The target was an acyl carrier protein from the Patescibacteria group: MTDTEILEEIKAIIEKQFGIEHENIEEDMELDQDLNITDLEIDDLISAIEYKYDIKIPEEKAADLVKVSDLVAYVYENINKTI

The starting binder was a nanobody, numbered sequentially along its chain: QVQLQESGGGLVQPGGSLRLSCTASESLSSLIRMGWYRQISGKERELVARIRIRRGGTDYSDSVKGRFTITRDNTKNTVYLQMNSLKRGDTAVYYCNARAFVRGGAEDIWGQGTQVTVSS

In silico complex, binder last:
Amino acid sequence: MTDTEILEEIKAIIEKQFGIEHENIEEDMELDQDLNITDLEIDDLISAIEYKYDIKIPEEKAADLVKVSDLVAYVYENINKTI
Amino acid sequence: QVQLQESGGGLVQPGGSLRLSCTASESLSSLIRMGWYRQISGKERELVARIRIRRGGTDYSDSVKGRFTITRDNTKNTVYLQMNSLKRGDTAVYYCNARAFVRGGAEDIWGQGTQVTVSS
């Protein structure tokens, strides 16, 4: 999958889980400060991404996922490594 | 579905201590978070303490900070709540809670509850 396709899918997850309109989600936004997603909600989001893409995000890597683009980059880099 | 088994409740005098245990039927690393809520008679269920598993950290309600400590043992799939300096106001049913991502979304799983009674 391309990073553009992954971005659109992650926006859809965020919209579904938190009610943030797709058009108000930009890749350079911070999950906490720009999207007002709480720490507990970020934990839910990380788990949703793990489930959707069948990937694992180690706790130490999860702490570095601050922006929407960080999520996209992690998924892009890891989606094909477990085949 | 994740199953939770609680233990450790009981009757204790003010100033006493108890330790609650909650064992999950699967690895703690597969959960989003785990902890305890309590229901004081006549009130809504409220957070006591939790461990955030995905990104780390702990949360405590203000009423228990400095008195209660939550810890985990990944080898036993168990979370512990050490309750010190217990007060009559801590009397409640304590519920273990875990949050997991399952088909259809994240969901909360609850234990059966254990009574803690602080009385002289």

None of these binders was made or tested; all structures and binding effects are predictions.

## Candidate 1: R54->I + A100->M

Binder R54, in CDR2, lay against target D43 and formed a salt bridge with E50, while binder A100, in CDR3, had no steady contact. The pair was predicted to weaken the complex greatly. No reliable pose emerged. Losing a charge pair may have hurt, but the two effects were not separated.

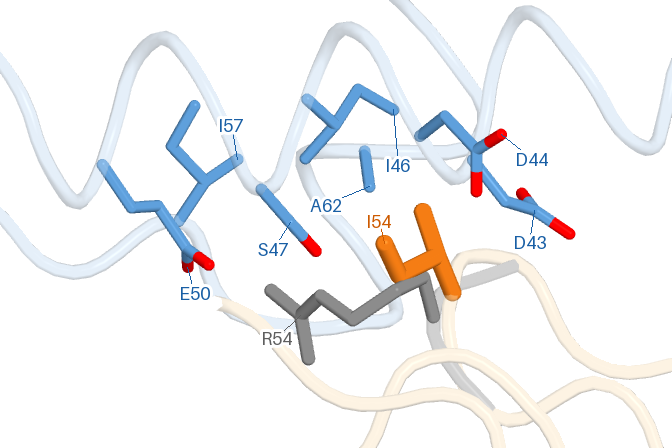
R54->I overlaid on the earlier pose near target D43 and E50, with the old side chain gray, the new one orange and target residues blue. The close-ups each come from a single predicted structure, whose polar contacts are dashed; the text follows the consensus of the predictions, so the two can differ.

## Candidate 2: A100->M

Binder A100, with no lasting target contact, was now mutated alone. This was a strongly affinity-reducing change in the prediction. The binder could not be placed confidently, perhaps because the bulkier methionine disturbed the shape of CDR3.

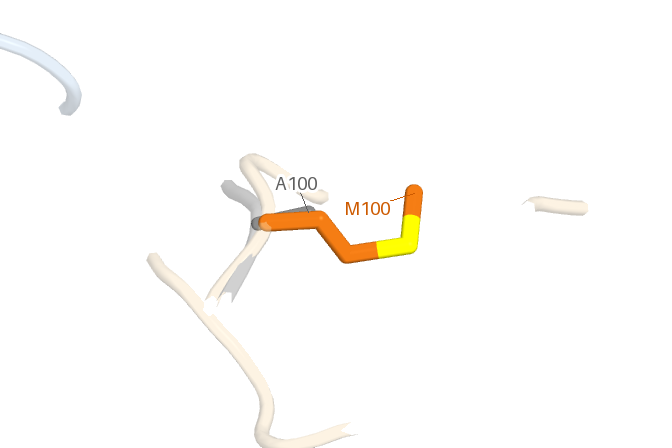
A100->M overlaid on the earlier pose, with no target residue close enough to draw.

## Candidate 3: I32->L + R54->N

Binder I32, in CDR1, touched target D43, D44 and S47, and binder R54 paired with target E50. The computed effect on binding was very unfavorable. The pose was uncertain. Like isoleucine, asparagine lacks arginine's charge and reach, although the leucine may also have contributed.

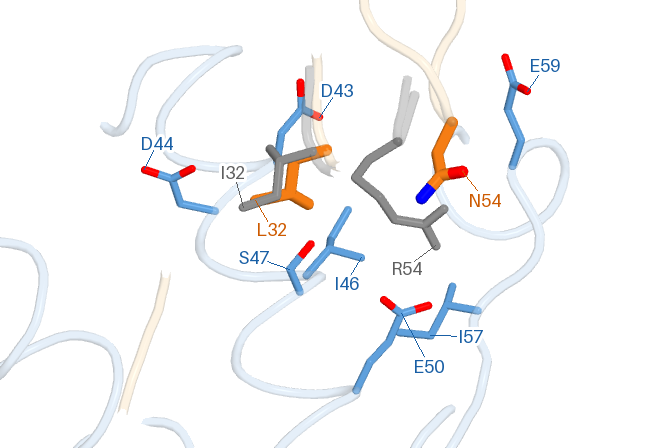
I32->L + R54->N overlaid on the earlier pose near target D43, D44, S47 and E50.

## Candidate 4: S29->N + F101->M + A106->P

Binder S29, in CDR1, had no steady contact. In CDR3, F101 rested on target S47, A48 and Y51, and binder A106 grazed target D44. Of the two designs, the better predicted binder was the variant, which became the running best. N29 stayed unengaged, M101 kept the same three partners, and P106 packed against target D44. Proline may also have stiffened the loop, but no mutation could be credited alone.

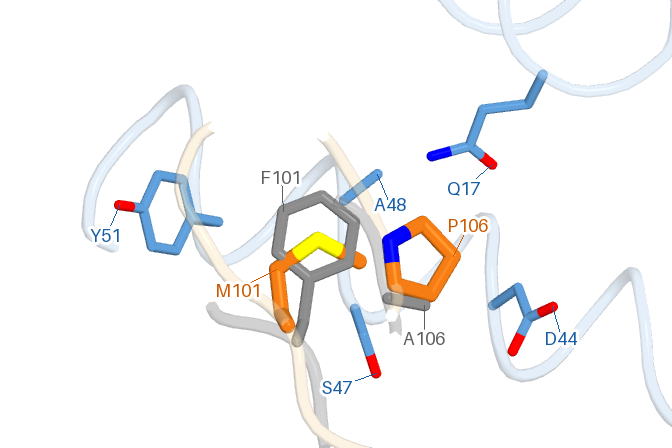
F101->M + A106->P beside target Q17, D44, S47, A48 and Y51.

## Candidate 5: R33->S + R52->E + G56->E

Binder R33, in CDR1, touched target L40, hydrogen-bonded to its backbone and paired with D44. In CDR2, R52 contacted target L40 and paired with D39, while the backbone of binder G56 hydrogen-bonded to target E59. Against the running best, the modelled effect was a large reduction in binding. No dependable pose remained. Replacing two positive charges and adding two negative ones probably repelled this acidic surface.

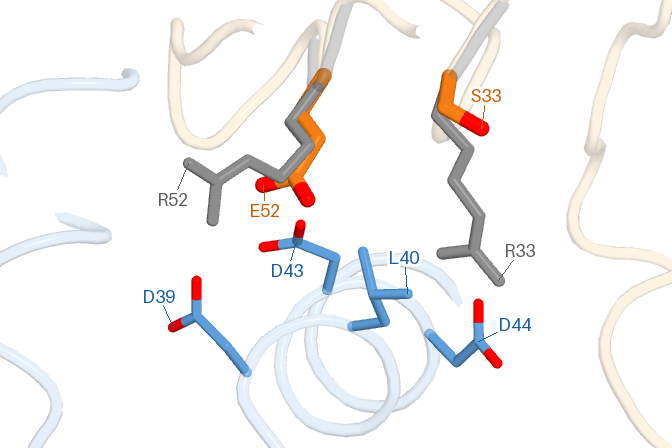
R33->S + R52->E overlaid on the earlier pose near target D39, L40, D43 and D44.

## Candidate 6: R55->Y + G105->E

Binder R55, in CDR2, formed salt bridges with target D39 and D43, hydrogen-bonded to the D39 backbone and touched I42, I46 and A62. Binder G105, in CDR3, had no regular partner. The mutations were expected to strengthen the complex and were carried forward.

Y55 lay against target D43, E59 and A62, and binder E105 formed a salt bridge with target K16. Nearby, binder R52 gained a salt bridge with target D43, binder R54 exchanged target D43 for I46 and a hydrogen bond to S47, and binder I32 lost target D44. The new charge pairs and rearranged packing plausibly outweighed the lost salt bridges, though neither mutation was isolated.

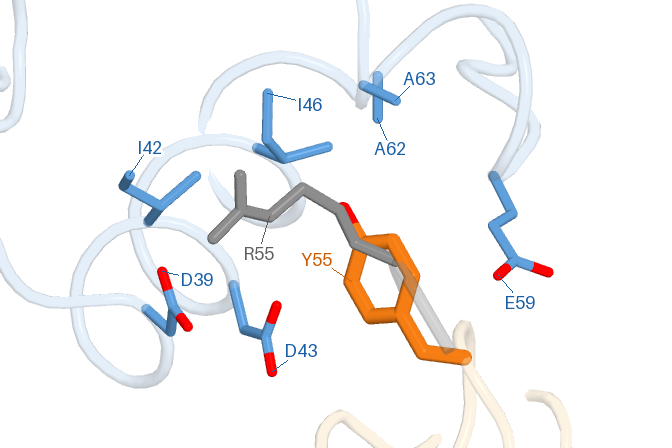
R55->Y among target D39, D43, E59 and A62.

## Candidate 7: R99->I + E105->T + P106->A

In CDR3, R99 paired with target D44, binder E105 paired with target K16, and binder P106 touched target Q17 and D44. The change sharply reduced predicted affinity. No pose could be trusted, possibly because both salt bridges anchoring the loop had been removed.

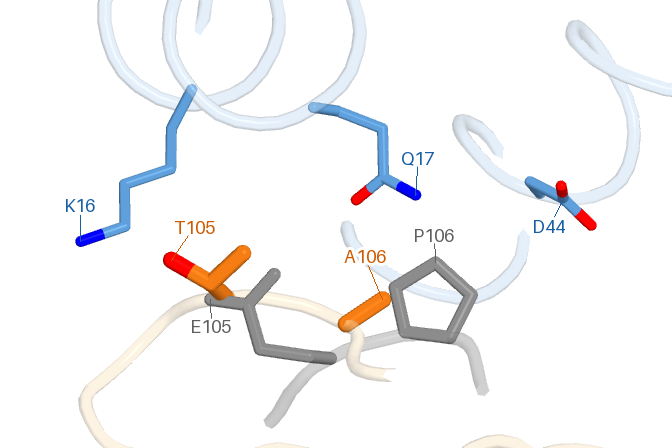
E105->T + P106->A near target K16, Q17 and D44.

## Candidate 8: R54->D + R103->W + P106->V

Binder R54 now touched target I46 and E59, paired with E50, and hydrogen-bonded to S47 and the I57 backbone. In CDR3, R103 brushed target Y51, and binder P106 met target Q17 and D44. The predicted effect was highly unfavorable. The complex had no convincing pose. An aspartate facing target E50 and E59 was one likely cause.

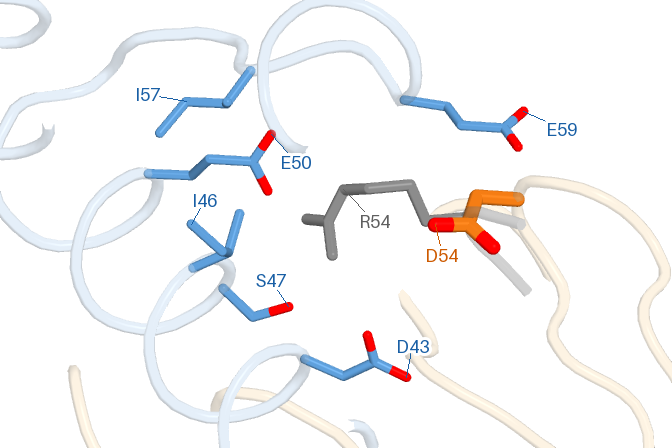
R54->D overlaid on the earlier pose near target S47, E50, I57 and E59.

## Candidate 9: Y55->R + M101->F + G104->D

Binder Y55 touched target D43, E59 and A62; binder M101 touched target S47, A48 and Y51; and G104, in CDR3, skimmed target Y51. The running best was by far the better predicted binder. The restored R55 and F101 recovered their earlier contacts, and D104 remained marginal. However, binder R52 lost its salt bridge to target D43, and binder R54 lost both hydrogen bonds. Arginine at 55 may have competed with its neighbors, though the other mutations could share the blame.

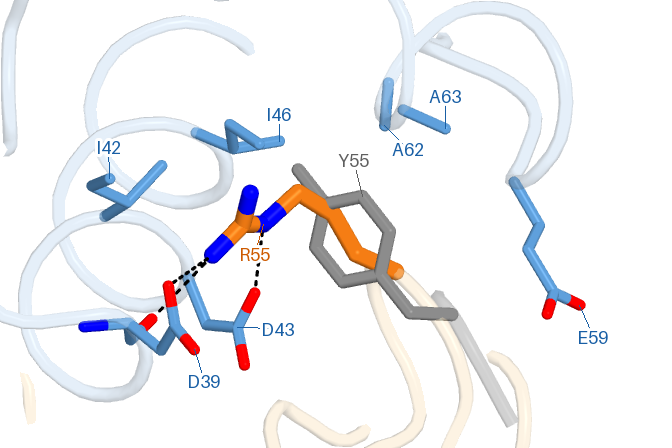
Y55->R near target D39, D43, E59 and A62, with the old binder overlaid on the new pose.

## Candidate 10: G104->E

Binder G104 only just reached target Y51. The computed effect of glutamate here was about neutral, and the running best stayed. E104 packed against that tyrosine, but the added contact brought no evident benefit.

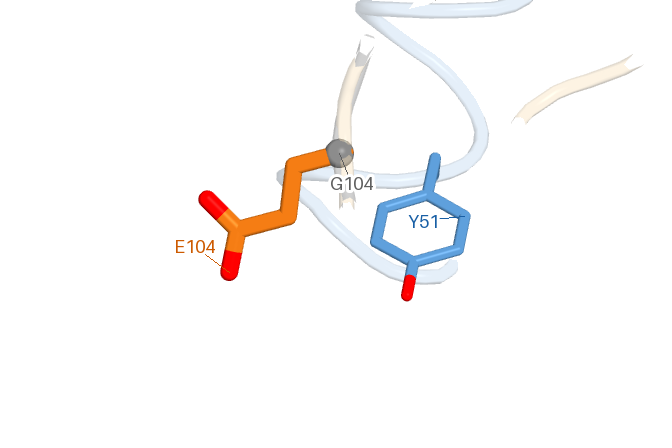
G104->E beside target Y51.

## Candidate 11: I32->L + R33->N

Binder I32 sat against target D43 and S47, while binder R33 held target L40 and D44. The pair was expected to weaken the complex severely. The binder found no reliable placement. Asparagine could not keep the salt bridge to target D44, a plausible cause, although the leucine's share remained unknown.

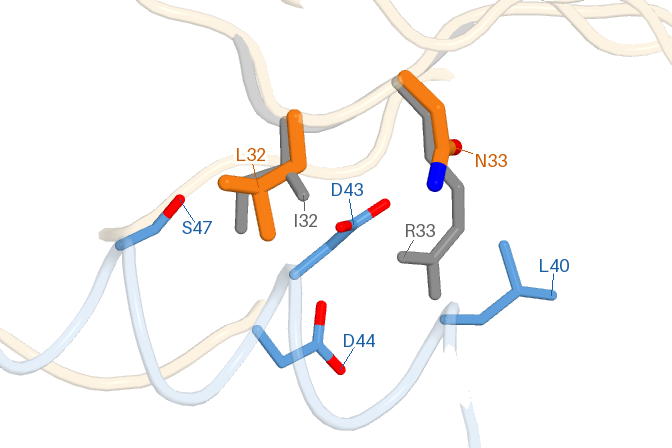
I32->L + R33->N overlaid on the earlier pose near target L40, D43, D44 and S47.

## Candidate 12: E105->Q + P106->M

Binder E105 paired with target K16, and binder P106 lay on target Q17 and D44. This was modelled as a strongly affinity-reducing change. Q105 hardly reached target K16, and binder M106 kept only target D44. Binder R54 also lost target E59, and binder M101 lost target S47. Removing both the charge and the rigid proline may have loosened CDR3 and shifted the binder.

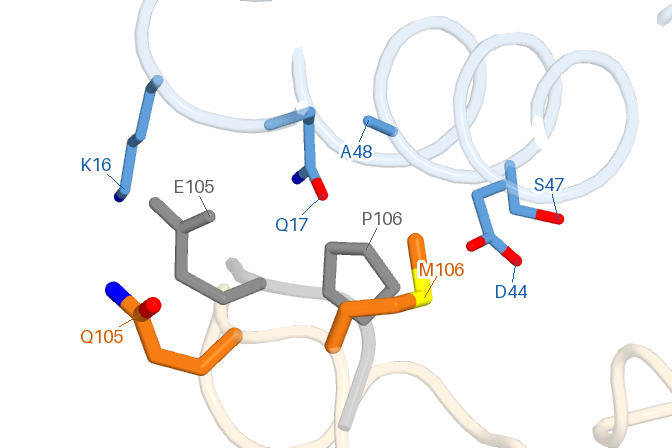
E105->Q + P106->M near target K16, Q17 and D44.

## Candidate 13: R33->S + P106->V

Binder R33 engaged target L40 and D44, and binder P106 touched target Q17 and D44. The effect on predicted binding was very unfavorable. No clear pose resulted, perhaps because two partners of target D44 had changed at once.

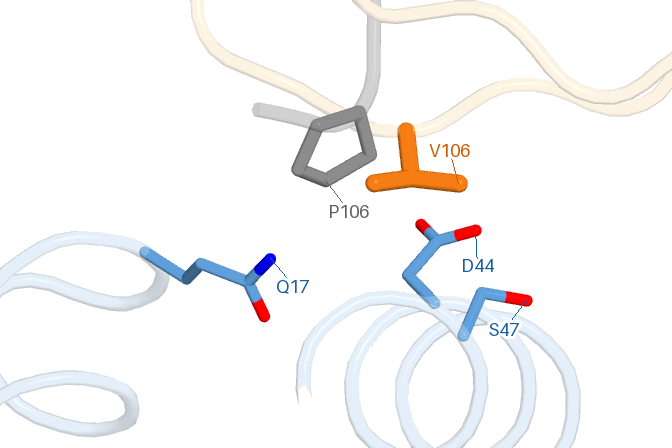
P106->V near target Q17, D44 and S47.

## Candidate 14: R99->K

Binder R99 both packed against target D44 and formed a salt bridge with it. Of the two designs, the running best was the better predicted binder. K99 kept the salt bridge but lost the packing, and binder R54 lost target E59. Charge alone seemed insufficient: arginine's broad, flat tip probably fitted better.

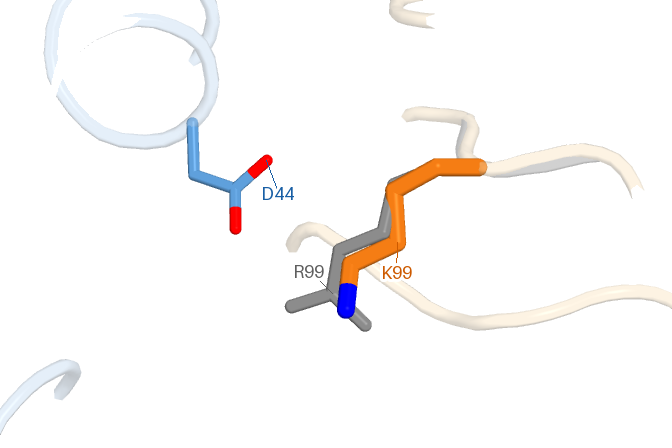
R99->K beside target D44.

## Candidate 15: R54->Q + R103->Y + G104->R

Binder R54 contacted target I46, S47, E50, I57 and E59, while binder R103 and G104 grazed target Y51. Against the running best, computed binding fell steeply. The pose was unresolved. Neutral glutamine could not form the salt bridge to target E50, but either CDR3 mutation might also have hurt.

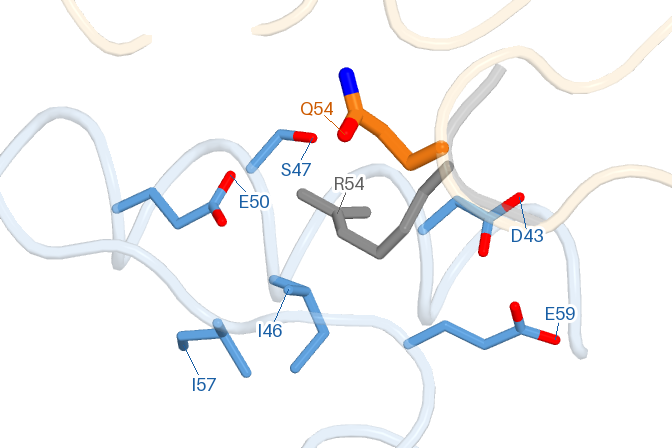
R54->Q overlaid on the earlier pose near target I46, S47, E50 and E59.

## Candidate 16: G57->I

Binder G57, in CDR2, made no steady target contact. The mutation was predicted to strengthen the complex, and the variant became the running best. The isoleucine made no steady contact either, and binder Y55 lost target D43, so the contacts did not explain the gain. Replacing a flexible glycine may have steadied the loop.

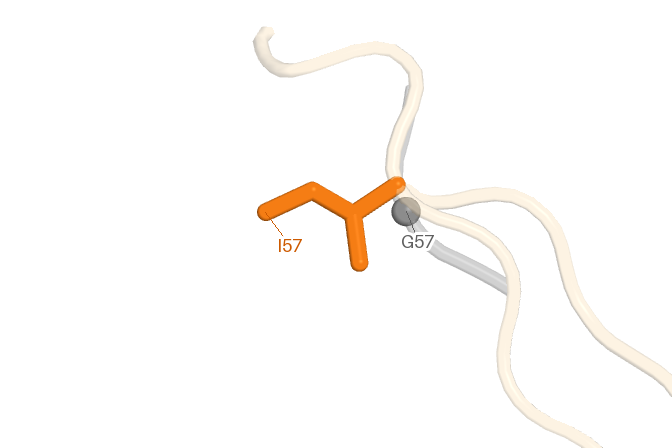
G57->I, with no target residue close enough to draw.

## Candidate 17: R33->Y + R99->S

Both binder arginines formed salt bridges with target D44, and binder R33 also held target L40. The change greatly reduced predicted affinity. No credible pose was found, probably because target D44 had lost both positive partners.

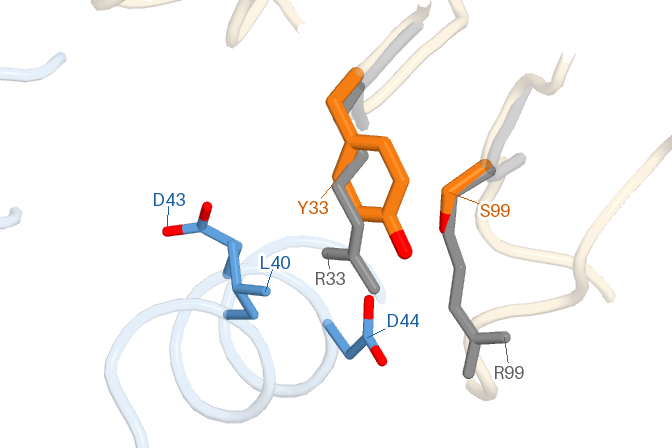
R33->Y + R99->S overlaid on the earlier pose near target L40, D43 and D44.

## Candidate 18: G104->R

Binder G104 lightly touched target Y51. The modelled effect of arginine here was strongly unfavorable. The binder could not be positioned reliably. Since glutamate had been tolerated, the loss of glycine alone seemed an unlikely cause; arginine's greater length, or repulsion from nearby target K52, may have mattered.

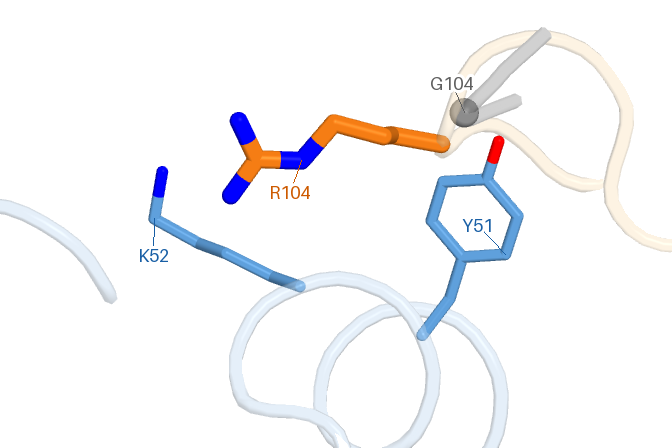
G104->R overlaid on the earlier pose near target Y51 and K52.

## The final design and what the target favored

Candidate 16 was the best overall and was predicted to bind far better than the start. It carried S29->N + R55->Y + G57->I + F101->M + G105->E + A106->P.

Its sequence was: QVQLQESGGGLVQPGGSLRLSCTASESLNSLIRMGWYRQISGKERELVARIRIRYGITDYSDSVKGRFTITRDNTKNTVYLQMNSLKRGDTAVYYCNARAMVRGEPEDIWGQGTQVTVSS

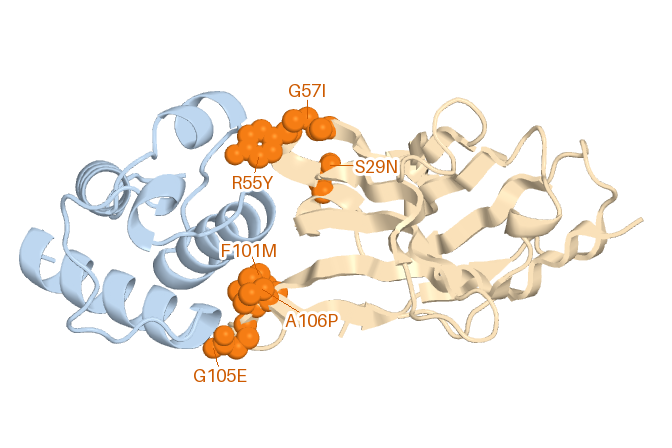
The final complex, with the target pale blue, the binder pale orange and side chains that differ from the start as orange spheres.

The predictions favored well-placed arginines against the target's acidic helical surface: binder R33 and R99 at target D44, binder R52 at target D43, and binder R54 at target E50. Of these, only R99 was mutated alone, and even lysine fell short there. Opposite target K16, the preferred designs instead carried an acid, binder E105.

Around these charges, the favored binders packed with uncharged side chains: I32 against target D43 and S47, tyrosine at 55 against target E59 and A62, methionine at 101 against target S47, A48 and Y51, and proline at 106 against target Q17 and D44. These residues were only ever varied alongside others. Away from direct contact, single mutations favored isoleucine over glycine at binder position 57 and alanine over methionine at 100.

The predictions disfavored designs that neutralized or reversed the anchoring charges, or that replaced binder P106. They also argued against adding positive charge indiscriminately: despite the acidic target, arginine at binder position 104 fared badly alone, as did its return to 55 in combination.